Designing a nanobody against a DUF4402 protein

The target was a DUF4402 domain-containing protein: MSNTYNIGTSNGQVSLSVDITTVGLAASRASVLIVSDNSPGVPVAHSVDATGDIANQAIGKGTFLKGKRLTVFTLVNLTGTDPESRATEAAAIRGSYTLSGGNDGTKTFNSPLKSYQDPSCYVIFIIDLV

The starting nanobody, numbered sequentially rather than by an antibody scheme, was: QVQLQESGGGLVQPGGSLTLSCAASGYTGGIYLMGWFRQAPGKENEGVAAINPGNGFTTYADSVKGRFTISRDNAKDTVYLRMNSLKPEDTAIYYCASFIIDVRRMGVNSYWGQGTQVTVSS

The predicted pose of the binder on its target:
């Protein structure tokens, strides 16, 4: 059972911030999808530089978002010169995900899933919008 | 669509052992992760163990290290959680989850089973 962010009945604008902490080169994409199918989802935000950060981007209004799933995928290209240094680098990656504008107000989540795939690390955040 | 079915839950005494199974179907290729999560009454969902089937890398919550082992049957899409030295605080609904990754589209989704109850009490 994934975590949830309460949109409520409001049709206000919801925004997303993503703060990736890494010494690697990162790129992030946020998408909104229907939970029950295999569709790739609709892109709603992405990073614009190698930090992987998303700076308070509008991702949609409540009526578009309610009942859907927000996914944030970050690809980190690790910079260490050998597998041991890259594994240490991957272990230090952190992610912080802030949603605002829904019924839950401003709420921050700090527990992405990391998947080390040398020489990269995937950083994954998933939340159901209810 | 990916489907996950947990089994192997039940009632067990403290110090006992139990093995959970998660049968997966409906994968269409790509990179994926599998893991076990648990939710005790009134608490948020907690990651317990995960396995990367591509490289075999495993991770565990500190609360279960040394007691629980996650493994995968290479010939089947089945993941196991062997739980030894069970404690009352391990009582929870255990969920199998799979995370499907599309690196080219930078997309990911998660799929969850319906859960299996594990109860540790004397």
């Amino acid at each position: 059972m994934s975590n949830t962010y309460n949109i409520g009945t409001s049709n206000g604008q919801v925004s997303l911030s993503v703060d990736i902490t890494t010494v690697g080169l990162a790129a992030s994409r946020a998408s909104v999808l229907i939970v029950s199918d295999n569709s790739p989802g609709v892109p709603v935000a992405h990073s614009v530089d190698a930090t992987g950060d998303i700076a308070n981007q509008a991702i949609g209004k409540g009526t578009f978002l309610k009942g859907k799933r927000l996914t944030v995928f970050t690809l980190v290209n690790l910079t260490g010169t050998d597998p041991e240094s890259r594994a240490t680098e991957a272990a230090a990656i952190r992610g912080s995900y802030t949603l605002s504008g829904g019924n839950d107000g401003t709420k921050t989540f700090n527990s992405p899933l990391k998947s080390y795939q040398d020489p990269s690390c995937y950083v994954i955040f998933i939340i159901d919008l209810v | 669509q990916v489907q996950l079915q947990e089994s192997g839950g039940g009632l067990v005494q403290p110090g006992g052992s139990l093995t959970l199974s998660c049968a997966a179907s409906g994968y269409t290729g790509g990179i994926y992760l599998m893991g076990w999560f648990r939710q005790a009454p009134g608490k948020e969902n907690e990651g317990v163990a995960a396995i990367n089937p591509g490289n075999g890398f495993t991770t565990y919550a500190d609360s279960v290290k040394g007691r629980f082992t996650i493994s995968r049957d290479n010939a089947k899409d089945t993941v196991y959680l062997r739980m030894n030295s069970l404690k009352p605080e391990d009582t929870a609904i255990y969920y199998c989850a799979s995370f499907i990754i599309d690196v080219r589209r930078m997309g990911v989704n998660s799929y969850w089973g319906q859960g299996t109850q594990v109860t540790v009490s004397s």

Every structure and binding outcome here is a prediction from a modeled interface, not a measurement.

With L33G/I101E/R105G, predicted affinity for the target fell sharply. The binder's Leu33 in CDR1 had rested against target Leu113 and Ser115. In CDR3, Ile101 had sat among target Phe73, Tyr122 and Ile124, while Arg105 had met target Pro40 and made a backbone hydrogen bond to Arg29. The variant could not be placed reliably. Removing two side chains and putting a charge in a hydrophobic patch could each have hurt.

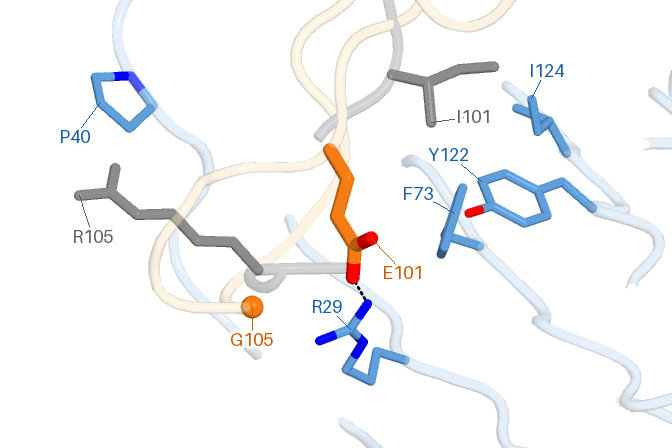
I101E and R105G, with old side chains in gray, new ones in orange, and target Arg29, Pro40, Phe73, Tyr122 and Ile124 in blue. Dashes in these pictures mark polar contacts in a single prediction; only those that persist from model to model count as bonds in the text.

The S110N/Y111R variant was predicted to be a far weaker binder than the starting design. In CDR3, Ser110 had hydrogen bonded to target Arg69 through both backbone and side chain, and Tyr111 to target Asn38. Their replacements only grazed the target and the binder shifted, suggesting that these bonds had helped position the loop.

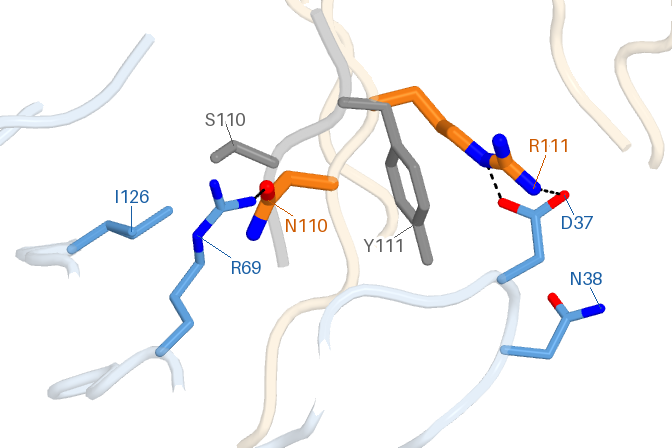
S110N and Y111R beside target Asp37, Asn38, Arg69 and Ile126.

Modeling I31P/G107D suggested better binding, and this became the best design so far. In CDR3, Gly107 had only brushed target Phe73, whereas Asp107 hydrogen bonded to the backbone of target Gly41, as did the binder's Arg105. In CDR1, Pro31 gave up Ile31's faint contact with target Gln117 and Tyr122. Aspartate is a good partner for a backbone amide, which may explain the gain, though the proline could also have contributed.

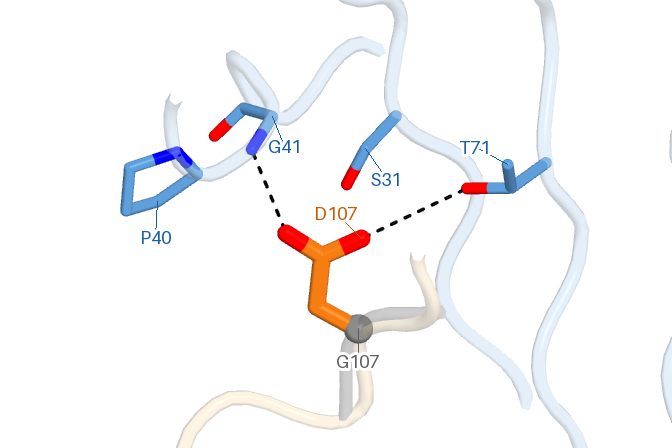
G107D with target Ser31, Pro40, Gly41 and Thr71.

With I101L, the binder was expected to bind about as tightly as the best design so far. Leucine touched the same target residues as isoleucine, Phe73, Tyr122 and Ile124, so this patch seemed to accept either branching pattern in a hydrophobic side chain. Ile101 stayed.

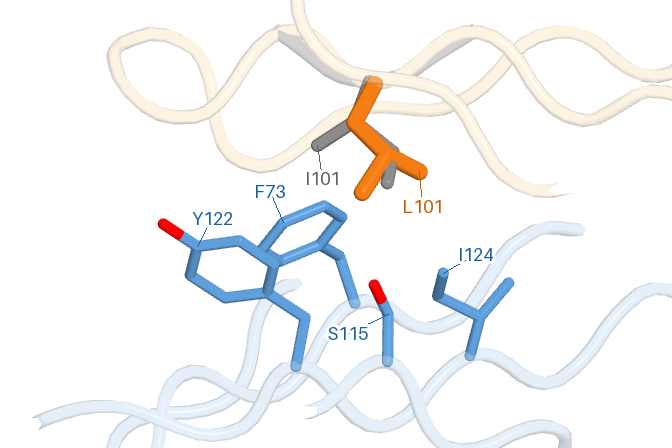
I101L with target Phe73, Ser115, Tyr122 and Ile124.

L33F/V103I yielded a looser binder in the model and was dropped. Phe33 kept leucine's contacts and also reached target Tyr122 and Ile124, while Ile103 in CDR3 added target Phe73 to valine's contact with Tyr122. However, the binder's Ile101 lost target Ile124, its Trp112 lost target Ser2, and its Ser110 lost the backbone bond to target Arg69. The extra bulk may have unsettled the fit elsewhere.

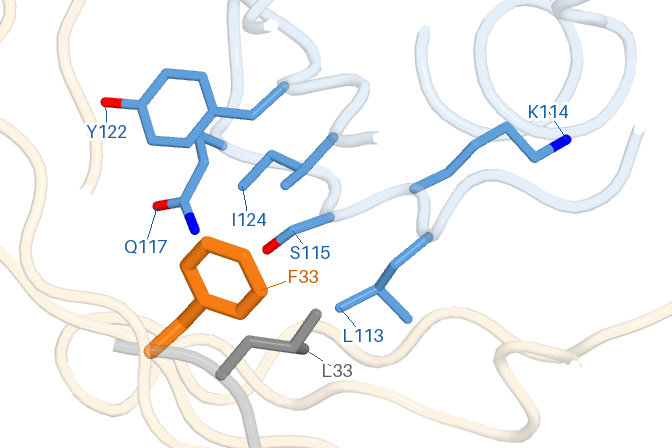
L33F with target Leu113, Ser115, Tyr122 and Ile124.

Following N109I, the target was predicted to be bound better, and the substitution was carried forward. At this CDR3 position, both asparagine and isoleucine only skimmed target Leu33, Asn38 and Ser39, so local contacts did not explain the gain. It may have been indirect, since in the binder's framework Glu46 now met target Ser111 and Trp112 met target Ile126.

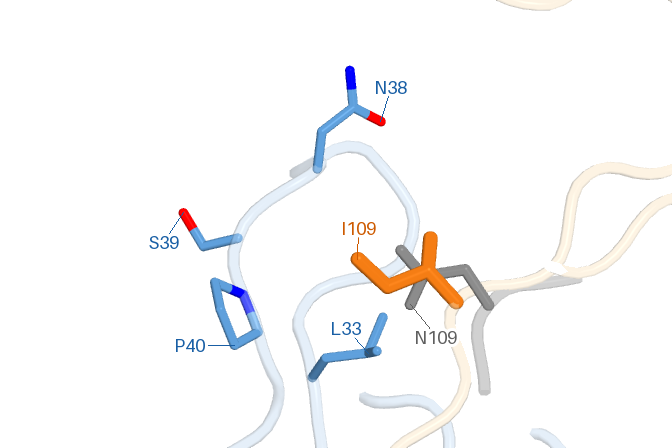
N109I beside target Leu33, Asn38, Ser39 and Pro40.

With F99Y, predicted affinity dropped far below that of the best design so far. Phe99 in CDR3 had lain against target Leu113 and Ile124, and tyrosine kept both and added Ile126. Its hydroxyl may have been costly to bury among these nonpolar side chains. The binder's framework Glu44 also lost hydrogen bonds to the backbone of target Asn110 and Ser111. Phe99 was retained.

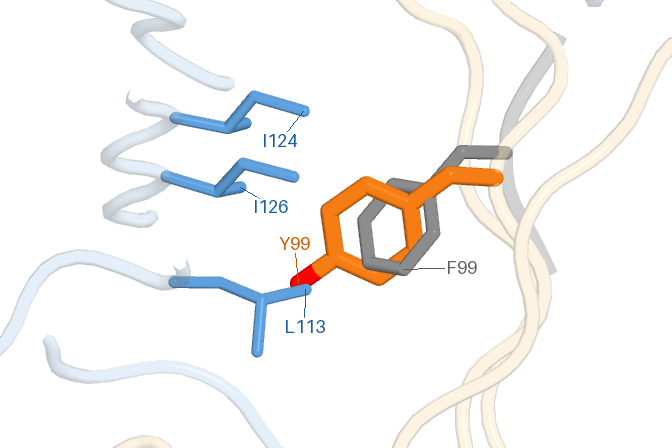
F99Y with target Leu113, Ile124 and Ile126.

The L33F/R105L/D107N variant was computed to be a weaker binder and was set aside. Phe33 traded leucine's contact with target Ser115 for Gln117 and Tyr122. The binder's Leu105 kept the backbone bond to target Arg29, and its Asn107 kept the bond to target Gly41 while adding contact with Pro40. These contacts offered no clear cause, although phenylalanine at 33 had now appeared in two poorer designs.

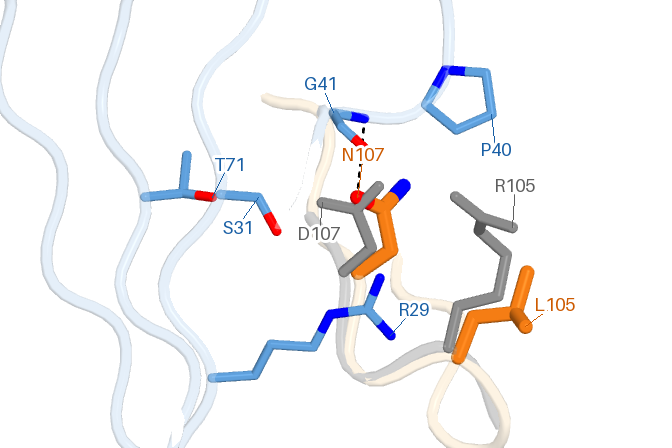
D107N and R105L with target Arg29, Ser31, Pro40, Gly41 and Thr71.

Modeling I101Q suggested much poorer binding. The binder's Ile101 had nestled against target Phe73 and Tyr122, but glutamine found no lasting partner. The binder shifted, and its Tyr32 took over those aromatic rings. Since leucine had been tolerated, the likely problem was polarity, and isoleucine stayed.

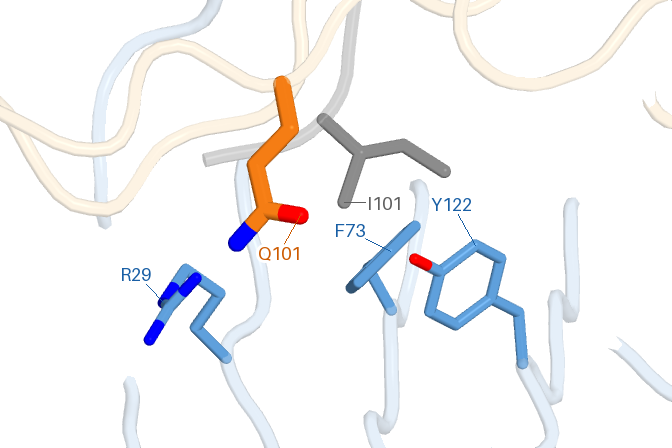
I101Q, with the old binder laid onto the new pose, beside target Arg29, Phe73 and Tyr122.

With D107S/S110M/Y111H, the binder was expected to bind less tightly, and none of these CDR3 substitutions was kept. Ser107 touched target Pro40 but lacked aspartate's bond to Gly41. Met110 reached target Ile126 and bonded to target Arg69 through its backbone, where serine had used its hydroxyl. His111, like tyrosine, hardly met target Asn38. Losing the side-chain hydrogen bonds may have outweighed the new packing.

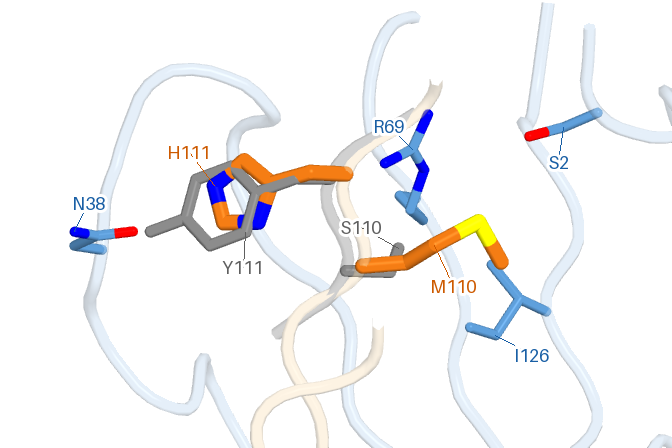
S110M and Y111H with target Ser2, Asn38, Arg69 and Ile126.

L33I/A50P/Y111W yielded a looser predicted binder than the best design so far. Ile33 made only faint contact with target Ser115, where leucine had sat snugly. Pro50 in CDR2 touched target Leu113 as alanine had, and Trp111 made fuller contact with target Asn38. The binder's Thr59 lost target Lys114 and Tyr116, perhaps because proline strained the neighboring strand, though no substitution could be singled out.

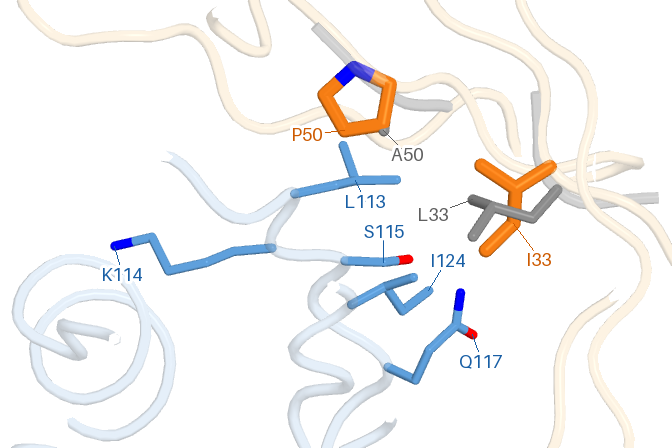
L33I and A50P with target Leu113, Lys114, Ser115, Gln117 and Ile124.

Following L33Y/Y111I, the target was predicted to be bound far worse than by the best design so far. The binder's Tyr33 left target Ser115 to hydrogen bond with Gln117, its Ile111 lost tyrosine's light touch on target Asn38, and its Phe99 lost target Ile124. An aromatic ring at 33 may again have disturbed nearby packing, but Y111I could have shared the blame.

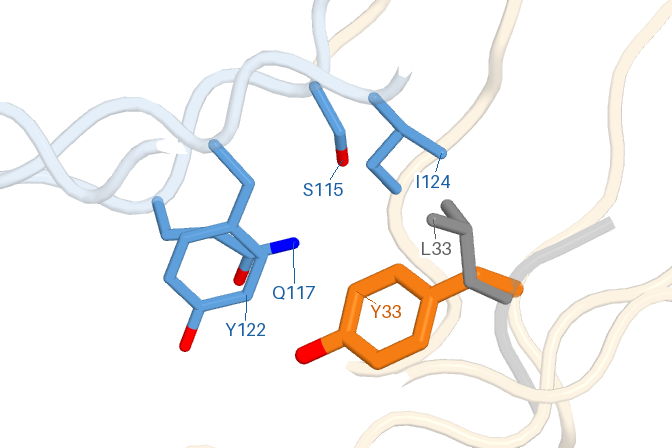
L33Y with target Ser115, Gln117, Tyr122 and Ile124.

With R105F/I109M, predicted affinity decreased, and both substitutions were discarded. The binder's Phe105 preserved the backbone bond to target Arg29, and its Met109 skimmed the same target residues as isoleucine, plus Asp37. The contacts did not explain the decline, though every design that replaced Arg105 had fared worse.

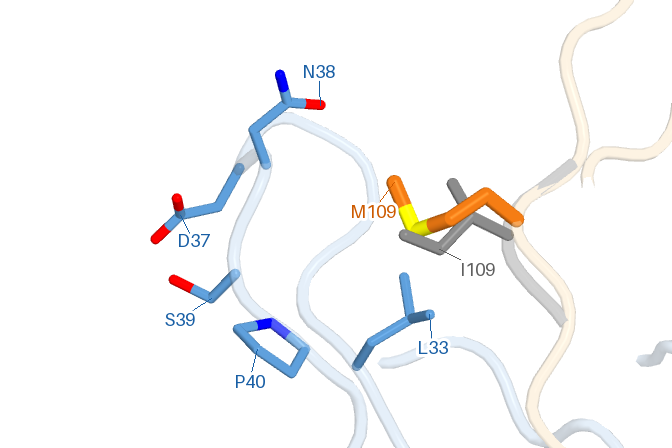
I109M beside target Leu33, Asp37, Asn38, Ser39 and Pro40.

The N52D variant was predicted to be a much weaker binder. Asn52 in CDR2 had hydrogen bonded to target Ser115, Gln117 and the backbone of Tyr116, and aspartate kept only the bond to Gln117. An amide can both donate and accept hydrogen bonds while a carboxylate only accepts, so this site probably needed a donor. The binder's Glu44 also lost its bonds to target Asn110 and Ser111. Asn52 stayed.

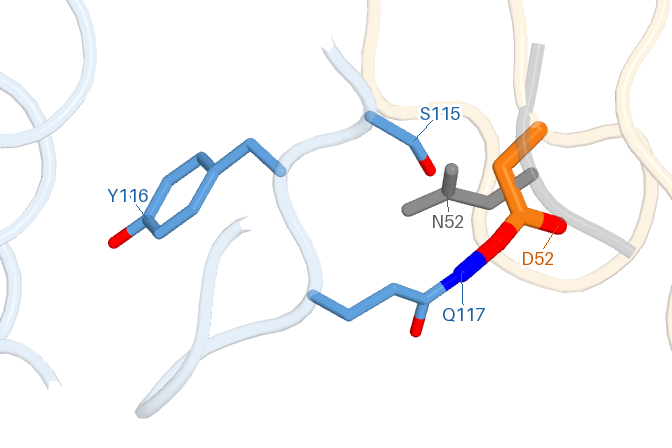
N52D with target Ser115, Tyr116 and Gln117.

Modeling Y32R/F57W/I109Q suggested better binding, and all three substitutions were kept. In CDR2, Phe57 had touched target Tyr116 and Asp118, whereas the broader Trp57 spread across target Ala91, Lys114, Ser115 and Tyr116. Gln109 replaced isoleucine's glancing contacts with a hydrogen bond to the backbone of target Asn38. Arg32 in CDR1 just reached target Ser115, where tyrosine had had no stable contact. The binder's Asn55 gained a bond to the backbone of target Tyr116, and its Glu44 exchanged bonds to the target backbone for a salt bridge with Lys107. The larger ring and new polar contacts plausibly helped, but their shares could not be separated.

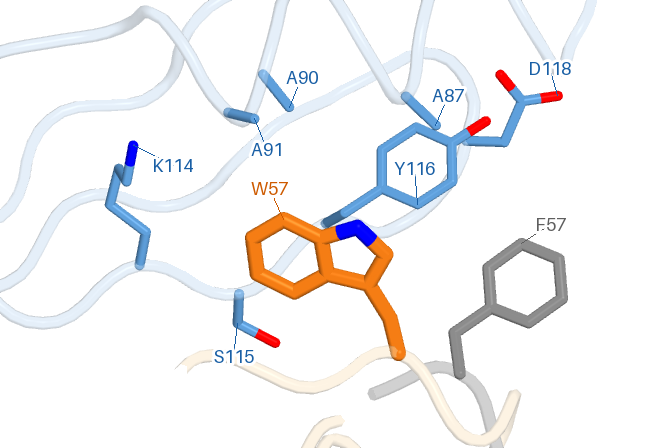
F57W with target Ala91, Lys114, Ser115, Tyr116 and Asp118.

The best design overall carried I31P/Y32R/F57W/G107D/N109Q and was predicted, in a confidently modeled complex, to bind far better than the start: QVQLQESGGGLVQPGGSLTLSCAASGYTGGPRLMGWFRQAPGKENEGVAAINPGNGWTTYADSVKGRFTISRDNAKDTVYLRMNSLKPEDTAIYYCASFIIDVRRMDVQSYWGQGTQVTVSS

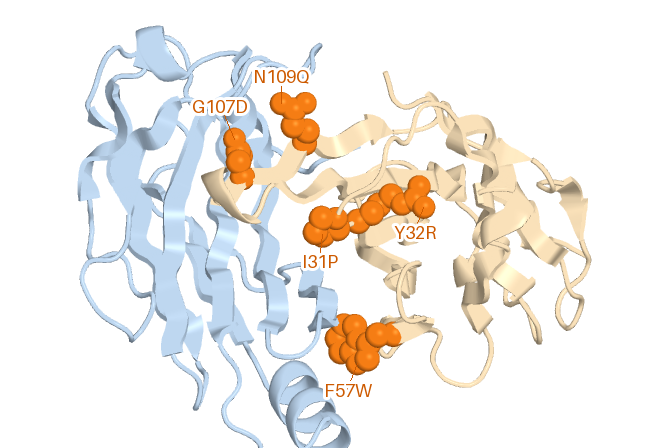
The whole final complex, with the target in pale blue, the binder in pale orange and side chains that differ from the start as orange spheres.

The predictions favored a binder whose CDR3 laid hydrophobic side chains on the target's strands. Binder Phe99, Ile101, Val103, Met106 and Val108 covered a surface including target Phe73, Leu113, Tyr122, Ile124 and Ile126. Leucine served about equally at binder position 101, but glutamine there or tyrosine at 99 was heavily penalized, which argues against adding polar groups to this core.

Around the core, the predictions favored hydrogen bonding side chains on the binder, most clearly asparagine rather than aspartate at 52. Evidence from combined substitutions also supported Asp107, Ser110, Arg105 and a broad Trp57, and advised against replacing Leu33, particularly with an aromatic ring. Binder position 109 was more permissive, with both isoleucine and glutamine appearing in improved designs. Extra contacts alone were a poor guide, especially when they came at the expense of existing packing or hydrogen bonds.